Scientist: The target is a YCII-related domain-containing protein from Actinomycetes: MSKTAAMAVFVVTYSYTADAEHRSAVRPVHREWLGTLPNLLVSGPTDADGAVLVFEGASAAEVDATVDQDPFVTDGSIVAERRTVGWTVVGGSLKDAFPTA

The starting binder is an antibody Fv: VH: EVQLQESGPSLVKPSQTLSLTCSVTGDSIIFALRSWIRKFPGNKLEYMGYILSEKYTYYHPSLKSRISITRDTSKNQYYLQLNSVTTEDTATYYCASGILSVWGAGTTVTVSS VL: DIVLTQSPATLSVTPGDSVSLSCRASQSVGRNLHWYQQKSHESPRLLIKYTSQLLSGIPSRFSGSGSGTDFTLSINSVETEDFGMYFCQQHQSRLTTFGGGTKLEIK

A model of the two together, with the target as the first chain:
């Protein structure tokens, strides 16, 4: 019997560089890319020059590899810092919309 | 698995145009930023530029007057054109993708008479 | 241009030694600093992104630290496959730049 990896939830955060004009120019391609991702659960910009992206996946490494292809990331001068962390969803009205891990 | 492979001439004469192709397999080039980097003799790496779309490219300022990066999404290829080369353009040329996490094998181009 | 200065230029060590490689930026790059390894006749390999985030498949003996202008790549207990060139790279500006490299060689 082979071991099947459990699906978990991961939160990716971006902190943006100050070049908002450049970021706006790349945003259309970034949004098209987001639309191709079957494992993206929810995402959006923050009011602090950043973004949150929530994925399901087997590991942080798998999610990082997906995010490495984001036009905002590959550009080089848009995302100043990012993190991927596992997230245990334990409460809230949308709790049951997320996989349990 | 994403793979990149450079192809083109290994020898170019001064004043000619250097043209290279990057063939990409395992991923579509439509959505990802595609880069060219070169390594000079003596291990100096220089980022040359990228293409994100036909209307969105970025070039190293010192190359801006003579560089062009283009793509053909139907062939899943992107291209480097460097005009008016000199011996200072002798280098190993790489195509790369992502946050420079996937690189081609590199192709060495010598510019000499 | 943001200039990255790597030191030392060459570091000669015996397998099992622990080493640190330095990268200094001419202006702050925050944490947008990345480390590559390049062995003879191979393409560069990304080891660490955003100062300290180890890529999948990279041995845990590699680590990165720093912020702003001063950055360090550390290798605990160098193994024979670790010898080669190491480059730092910044992405804080539209023009990404690389350091001049540190050669890690066997003594």
């Amino acid at each position: 019997m082979s071991k099947t990896a459990a699906m978990a939830v991961f939160v990716v955060t971006y902190s943006y560089t100050a070049d908002a004009e450049h970021r706006s120019a790349v945003r259309p391609v970034h949004r098209e890319w987001l639309g191709t991702l079957p494992n993206l659960l929810v995402s959006g910009p923050t009011d602090a020059d950043g973004a949150v992206l929530v994925f399901e996946g087997a590991s942080a490494a798998e999610v990082d590899a997906t995010v490495d292809q984001d036009p905002f990331v590959t550009d080089g001068s848009i995302v100043a810092e990012r993190r991927t962390v596992g997230w245990t969803v334990v409460g809230g009205s949308l709790k049951d919309a997320f996989p349990t891990a | 698995e994403v793979q990149l492979q450079e192809s083109g001439p290994s020898l170019v004469k001064p004043s000619q145009t250097l043209s290279l192709t990057c063939s990409v397999t395992g991923d579509s080039i439509i959505f990802a930023l595609r880069s060219w980097i070169r390594k000079f003799p003596g291990n100096k790496l220089e980022y040359m530029g990228y293409i994100l779309s036909e209307k969105y490219t970025y070039y190293h300022p010192s190359l801006k007057s003579r560089i062009s990066i283009t793509r053909d999404t139907s062939k899943n290829q992107y291209y480097l054109q460097l005009n008016s080369v000199t011996t200072e353009d002798t280098a190993t040329y790489y195509c790369a993708s992502g946050i420079l996490s996937v690189w081609g094998a590199g192709t060495t181009v010598t510019v000499s008479s | 241009d943001i200039v990255l200065t790597q030191s030392p230029a060459t570091l000669s060590v015996t397998p099992g030694d622990s080493v640190s490689l330095s990268c200094r930026a001419s202006q702050s790059v925050g944490r947008n600093l990345h480390w590559y390894q390049q062995k003879s006749h191979e393409s560069p390999r990304l080891l660490i992104k955003y100062t300290s985030q180890l890529l999948s498949g990279i041995p845990s003996r590699f680590s990165g630290s720093g912020s702003g202008t001063d950055f360090t790549l550390s290798i605990n207990s160098v193994e024979t496959e670790d010898f080669g060139m190491y480059f730092c790279q910044q992405h804080q500006s539209r023009l990404t730049t690389f350091g001049g490299g540190t050669k890690l060689e066997i003594k």

Where does it sit?

Colleague: Across helical stretches spanning target H22 to T36 and D64 to D75, the loop at G76, and the strand at A80 to R82. Binder residues carry H: or L: for heavy or light chain and are numbered sequentially along each chain. Unprefixed residues, such as histidine H22, are the target's. All structures and outcomes here are computed, not measured, and may be mistaken.

Scientist: Each step is compared with the baseline, the best design so far. What about Y to T at position 50 of the light chain?

Colleague: L:Y50, in CDR-L2, lies against A80, E81 and R82. Predicted affinity decreases sharply, and no reliable placement of the binder emerges. Threonine is probably too short to cover that strand as the ring does.

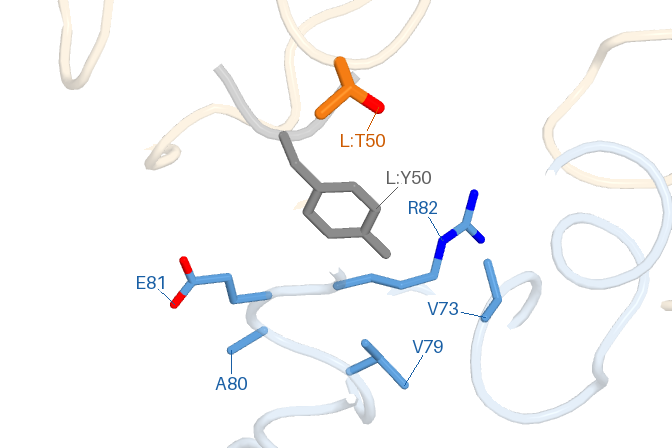
Light-chain Y to T at position 50 near V73 and V79 to R82, with the old side chain gray, the new orange and target residues blue. Each close-up shows one of several predicted models, with close polar atoms joined by dashes; a bond that most other predictions lack is treated as absent in the text.

Scientist: And L to M at heavy position 33, with Q to R at light position 92?

Colleague: H:L33, in CDR-H1, touches T74 and D75, while L:Q92, in CDR-L3, only grazes T17, G76, S77 and A80. The pair is predicted to bind more tightly and becomes the baseline. H:M33 rests on T74, L:R92 reaches A80, and H:Y56 shifts its hydrogen bond from H22 to the A25 backbone. Long, flexible side chains may fit better, but neither swap can take the credit alone.

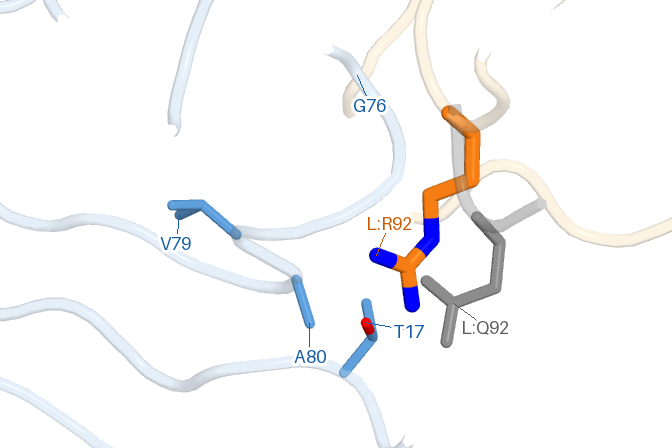
Light-chain Q to R at position 92, with T17, G76, V79 and A80.

Scientist: What does R to H at light position 94 do?

Colleague: L:R94, in CDR-L3, leans on H22, and in the starting design it also forms a salt bridge with D19. Predicted binding is reduced. Histidine still touches H22, but it is shorter and mostly neutral, which may suit the acidic surroundings less well.

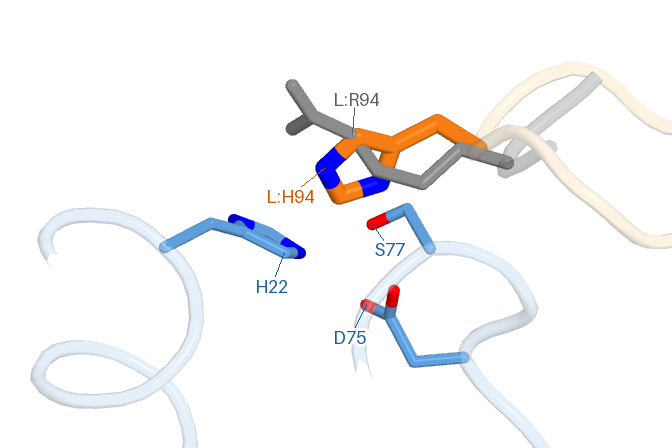
Light-chain R to H at position 94, with H22, D75 and S77.

Scientist: Take L to F at position 52 and G to M at position 98, both heavy.

Colleague: H:L52, in CDR-H2, covers V29 and P71, and H:G98, in CDR-H3, skims Q69 and T74. Predicted binding is essentially unchanged, so the baseline stays. Phenylalanine covers the same nonpolar patch, and methionine only brushes Q69. The added bulk seems to find little new surface.

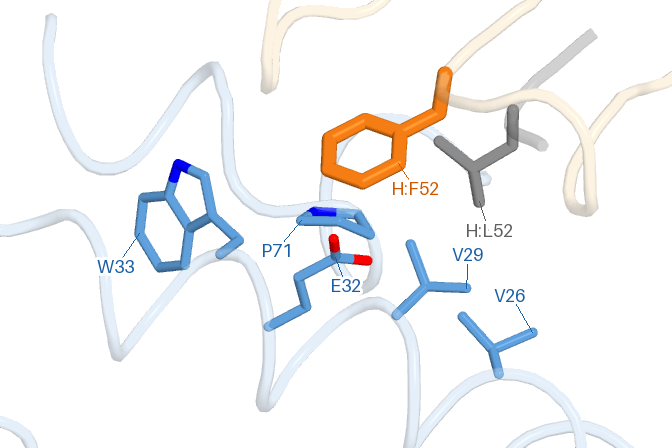
Heavy-chain L to F at position 52, with V26, V29, E32, W33 and P71.

Scientist: How about M to N at heavy position 33?

Colleague: H:M33 sits against T74. Predicted affinity stays about level, and methionine is kept. Asparagine hydrogen-bonds to both the side chain and backbone of T74. Those bonds may only repay the cost of taking an amide out of water.

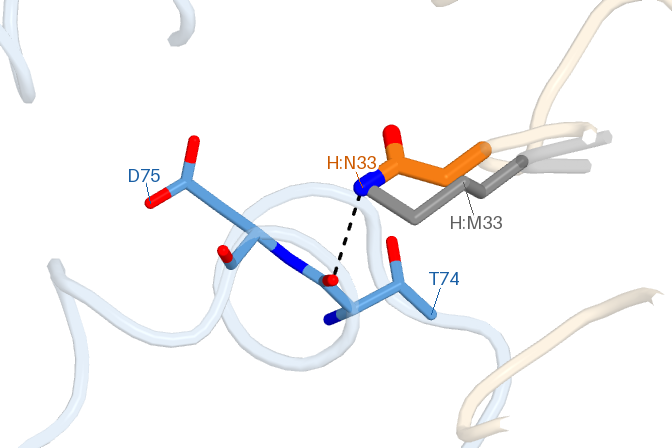
Heavy-chain M to N at position 33, with T74 and D75.

Scientist: And R to P at light position 94?

Colleague: L:R94 contacts H22 in the baseline. The swap is predicted to diminish binding. Proline touches S77 instead, and it probably lacks the reach and polar tip that suit this spot.

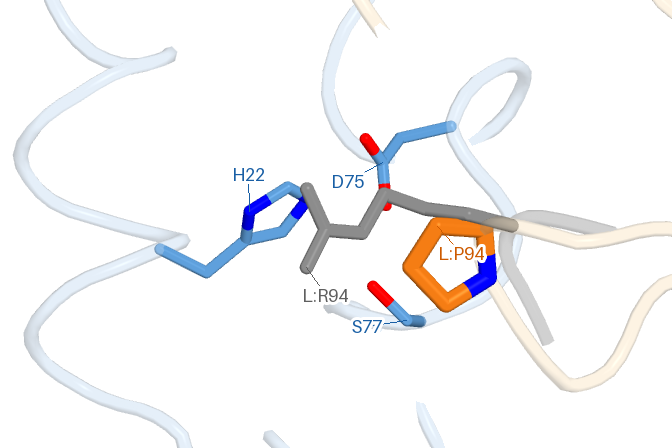
Light-chain R to P at position 94, with H22, D75 and S77.

Scientist: What about R to K there?

Colleague: This again replaces the arginine lying against H22, and the variant is predicted to bind more weakly. Lysine keeps both the contact and the positive charge, so charge alone seems insufficient. Arginine's flat guanidinium group may fit beside the histidine ring better.

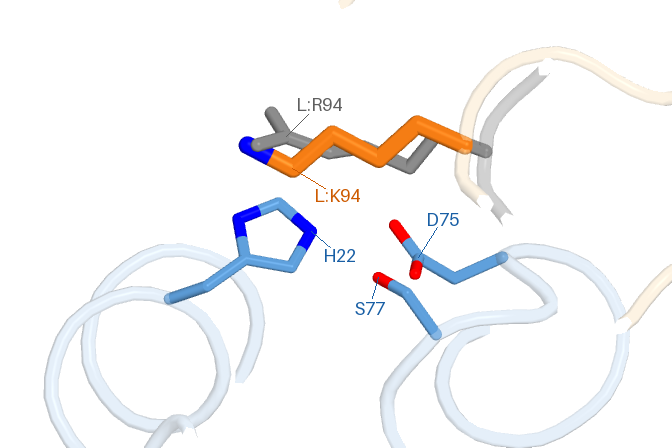
Light-chain R to K at position 94, with H22, D75 and S77.

Scientist: What happens with Y to L at heavy position 56?

Colleague: H:Y56, in CDR-H2, hydrogen-bonds to the A25 backbone and touches A25 and V29. Predicted affinity increases, and this is the new baseline. Leucine retains only the contact with A25. The tyrosine switches partners between models, so perhaps it never seats well, and a smaller nonpolar group suits this helix face.

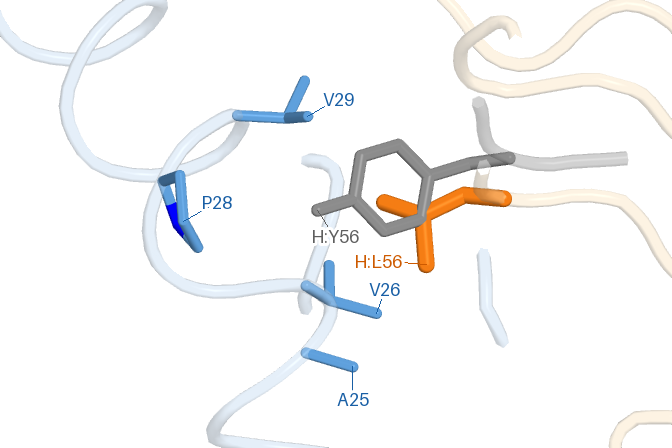
Heavy-chain Y to L at position 56, with A25, V26, P28 and V29.

Scientist: And R to E at light position 92?

Colleague: L:R92 now lies against A80 and hydrogen-bonds to its backbone. The variant is inferior by the score. Glutamate touches T17 instead, and L:H91 loses its hold on T74, although L:R31 gains a salt bridge with E81. A carboxylate cannot donate a hydrogen bond to a backbone carbonyl, and this acidic surface may repel it.

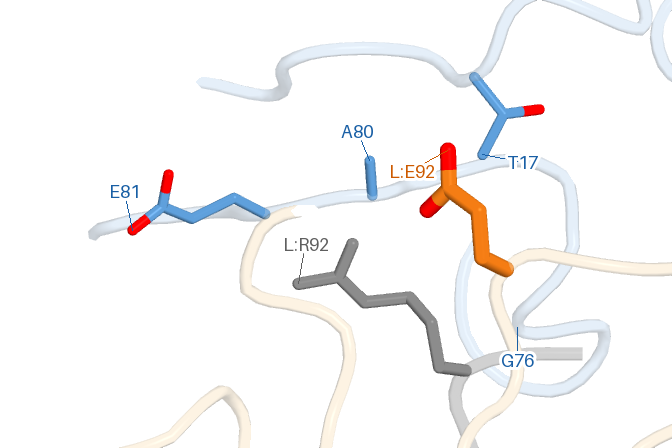
Light-chain R to E at position 92, with T17, G76, A80 and E81.

Scientist: How does M to N at heavy position 33 fare on this baseline?

Colleague: Here H:M33 touches both T74 and D75. Predicted binding is reduced. Asparagine again hydrogen-bonds to T74, but the D75 contact goes, as does the packing of L:K49 against D68. A swap's effect can apparently depend on the rest of the design.

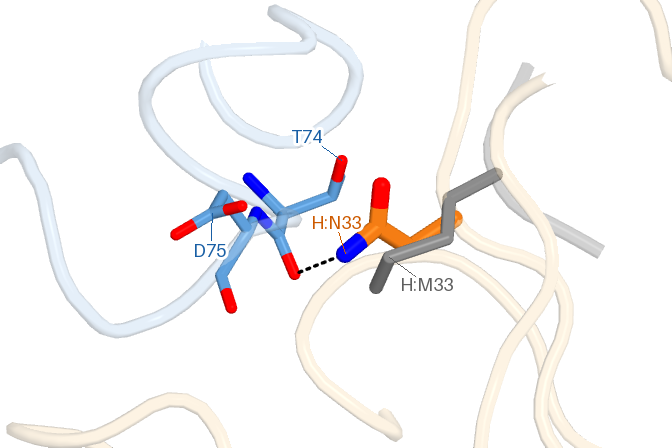
Heavy-chain M to N at position 33, with T74 and D75.

Scientist: Suppose that swap comes with R to F at light position 94.

Colleague: H:M33 contacts T74 and D75, while L:R94 hydrogen-bonds to H22 and lies against H22 and D75. Together the swaps are predicted to diminish binding greatly. H:N33 bonds to the T74 backbone, and L:F94 touches H22 and S77 without any hydrogen bond. The drop exceeds that for asparagine alone, suggesting that a nonpolar ring cannot stand in for the arginine.

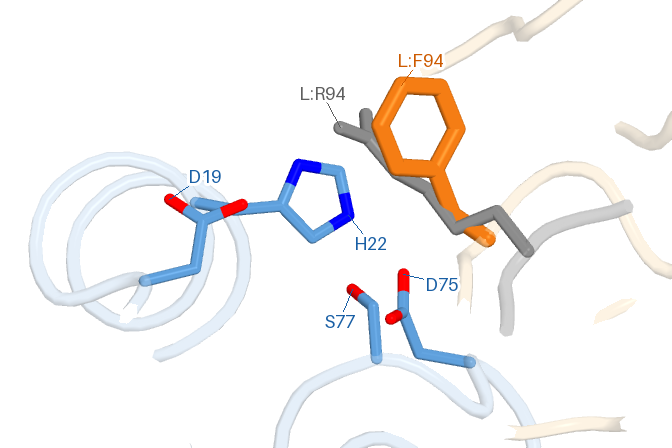
Light-chain R to F at position 94, with D19, H22, D75 and S77.

Scientist: What about T to L at light position 96?

Colleague: L:T96, in CDR-L3, makes no lasting contact with the target. The swap is predicted to boost binding and joins the baseline. Leucine makes no lasting contact either, so the contacts don't explain the gain. It might support the loop from within the antibody.

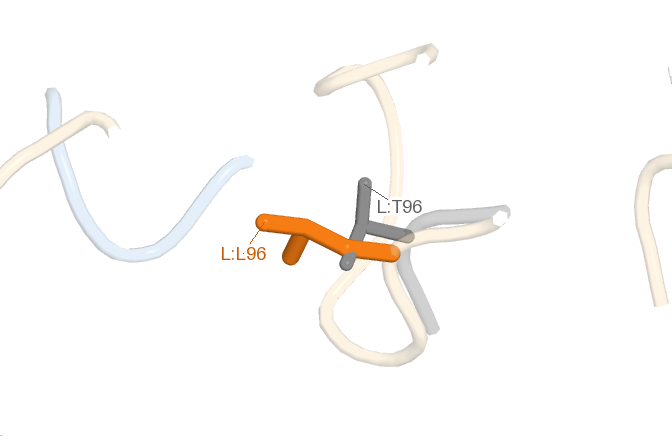
Light-chain T to L at position 96, with no target residue close enough to draw.

Scientist: And I to V at heavy position 99?

Colleague: H:I99, in CDR-H3, rests against D68. With valine, the design is predicted to bind more weakly. The D68 contact persists, and L:S93 even gains a backbone hydrogen bond with G76. The contacts give no clear reason, though losing a methyl group may loosen the fit.

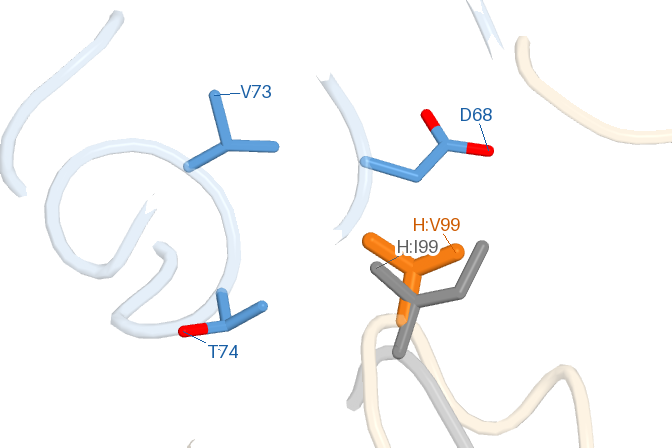
Heavy-chain I to V at position 99, with D68, V73 and T74.

Scientist: Consider E to S at heavy position 54, with H to R at light position 91.

Colleague: H:E54, in CDR-H2, has no regular target partner. L:H91, in CDR-L3, hydrogen-bonds to the T74 backbone and nestles against T74 and G76. Predicted affinity decreases steeply. The binder adopts a different pose, with H:S54 against G76 and L:R91 bonded to the Y16 backbone. Arginine may fit poorly in the histidine's place, but the two effects can't be separated.

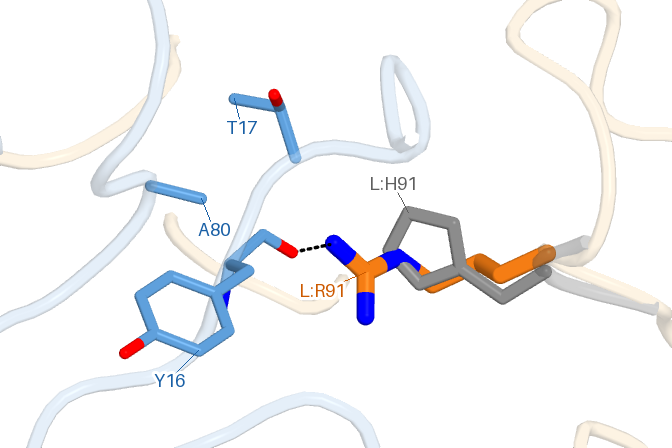
Light-chain H to R at position 91, with Y16, T17 and A80, and the old binder laid onto the new pose.

Scientist: And H to R at position 91 with R to H at position 94, both light?

Colleague: L:H91 holds T74 and G76, and L:R94 meets H22 and D75. This pair is far inferior by the score. L:R91 bonds to the backbones of V73 and T74, and L:H94 to D19 and S77, while L:R92 loses A80 and L:K49 comes near the like-charged R82. The new hydrogen bonds apparently fail to offset the disruption.

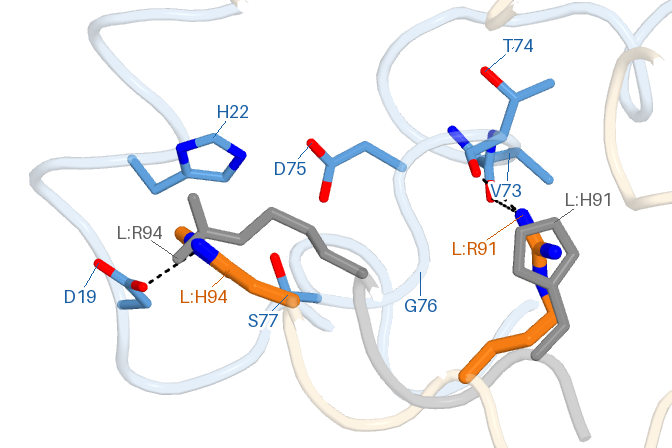
Light-chain H to R at position 91 and R to H at position 94, with D19, H22 and V73 to S77.

Scientist: What does M to N at heavy position 33 do now that L:L96 is present?

Colleague: H:M33 lies against T74 in this baseline. Predicted binding is reduced, although asparagine forms its usual hydrogen bonds to T74. Across these backgrounds, polar bonding here seems at best to match methionine's nonpolar contact.

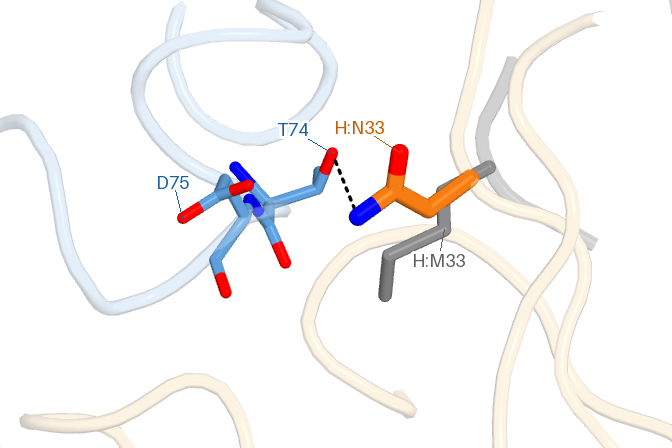
Heavy-chain M to N at position 33, with T74 and D75.

Scientist: And R to H at light position 94, by itself?

Colleague: L:R94 spans H22 and D75. The variant is predicted to bind much more weakly. Histidine retains only D75, probably because it is too short to span both. This swap alone could thus account for the large loss when it is paired with L:R91.

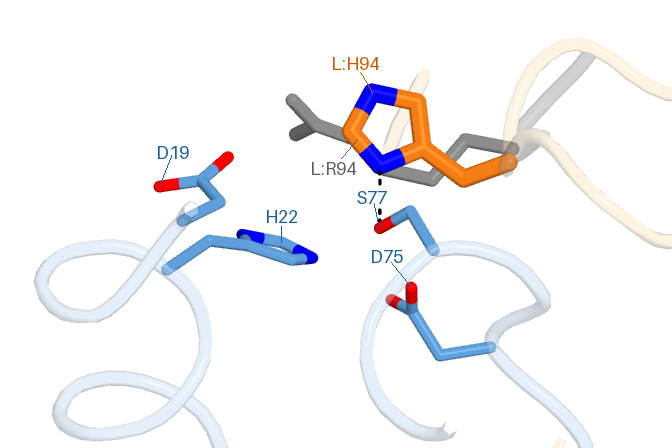
Light-chain R to H at position 94, with D19, H22, D75 and S77.

Scientist: Which design comes out best overall?

Colleague: The one carrying H:M33, H:L56, L:R92 and L:L96. It is predicted to bind far more tightly than the start, with moderate confidence in the modelled interface. Its sequence is: VH: EVQLQESGPSLVKPSQTLSLTCSVTGDSIIFAMRSWIRKFPGNKLEYMGYILSEKLTYYHPSLKSRISITRDTSKNQYYLQLNSVTTEDTATYYCASGILSVWGAGTTVTVSS VL: DIVLTQSPATLSVTPGDSVSLSCRASQSVGRNLHWYQQKSHESPRLLIKYTSQLLSGIPSRFSGSGSGTDFTLSINSVETEDFGMYFCQQHRSRLLTFGGGTKLEIK

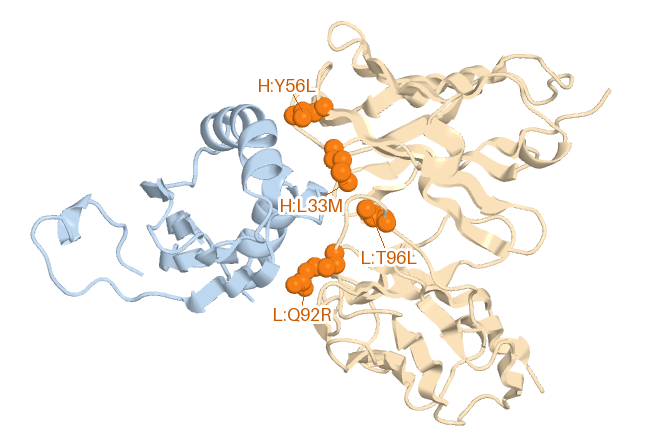
The whole final complex, with the target pale blue, the binder pale orange and side chains that differ from the start as orange spheres.

Scientist: So what does this target want from a binder?

Colleague: The predictions favor nonpolar side chains along the helices: H:L52 over V29 and P71, a compact H:L56 at A25, H:M33 at T74, and isoleucine over valine at H:99, beside D68. H:F31 against E32, W33 and T36, the H:Y50 hydrogen bond to D75 and the L:K49 salt bridge with D68 also carry the modelled interface, though no step tests them.

In the light chain, they favor arginine at L:94 by H22 and D75, arginine at L:92 by A80, and leucine at L:96, away from the target. L:Y50 is worth keeping, as is L:H91 at T74 and G76, though the evidence for that histidine comes only from paired swaps.

They argue against shrinking L:Y50 to threonine, putting an acid at L:92, or replacing L:R94, even with lysine. Nor do they reward trading nonpolar contact at H:33 for extra hydrogen bonds.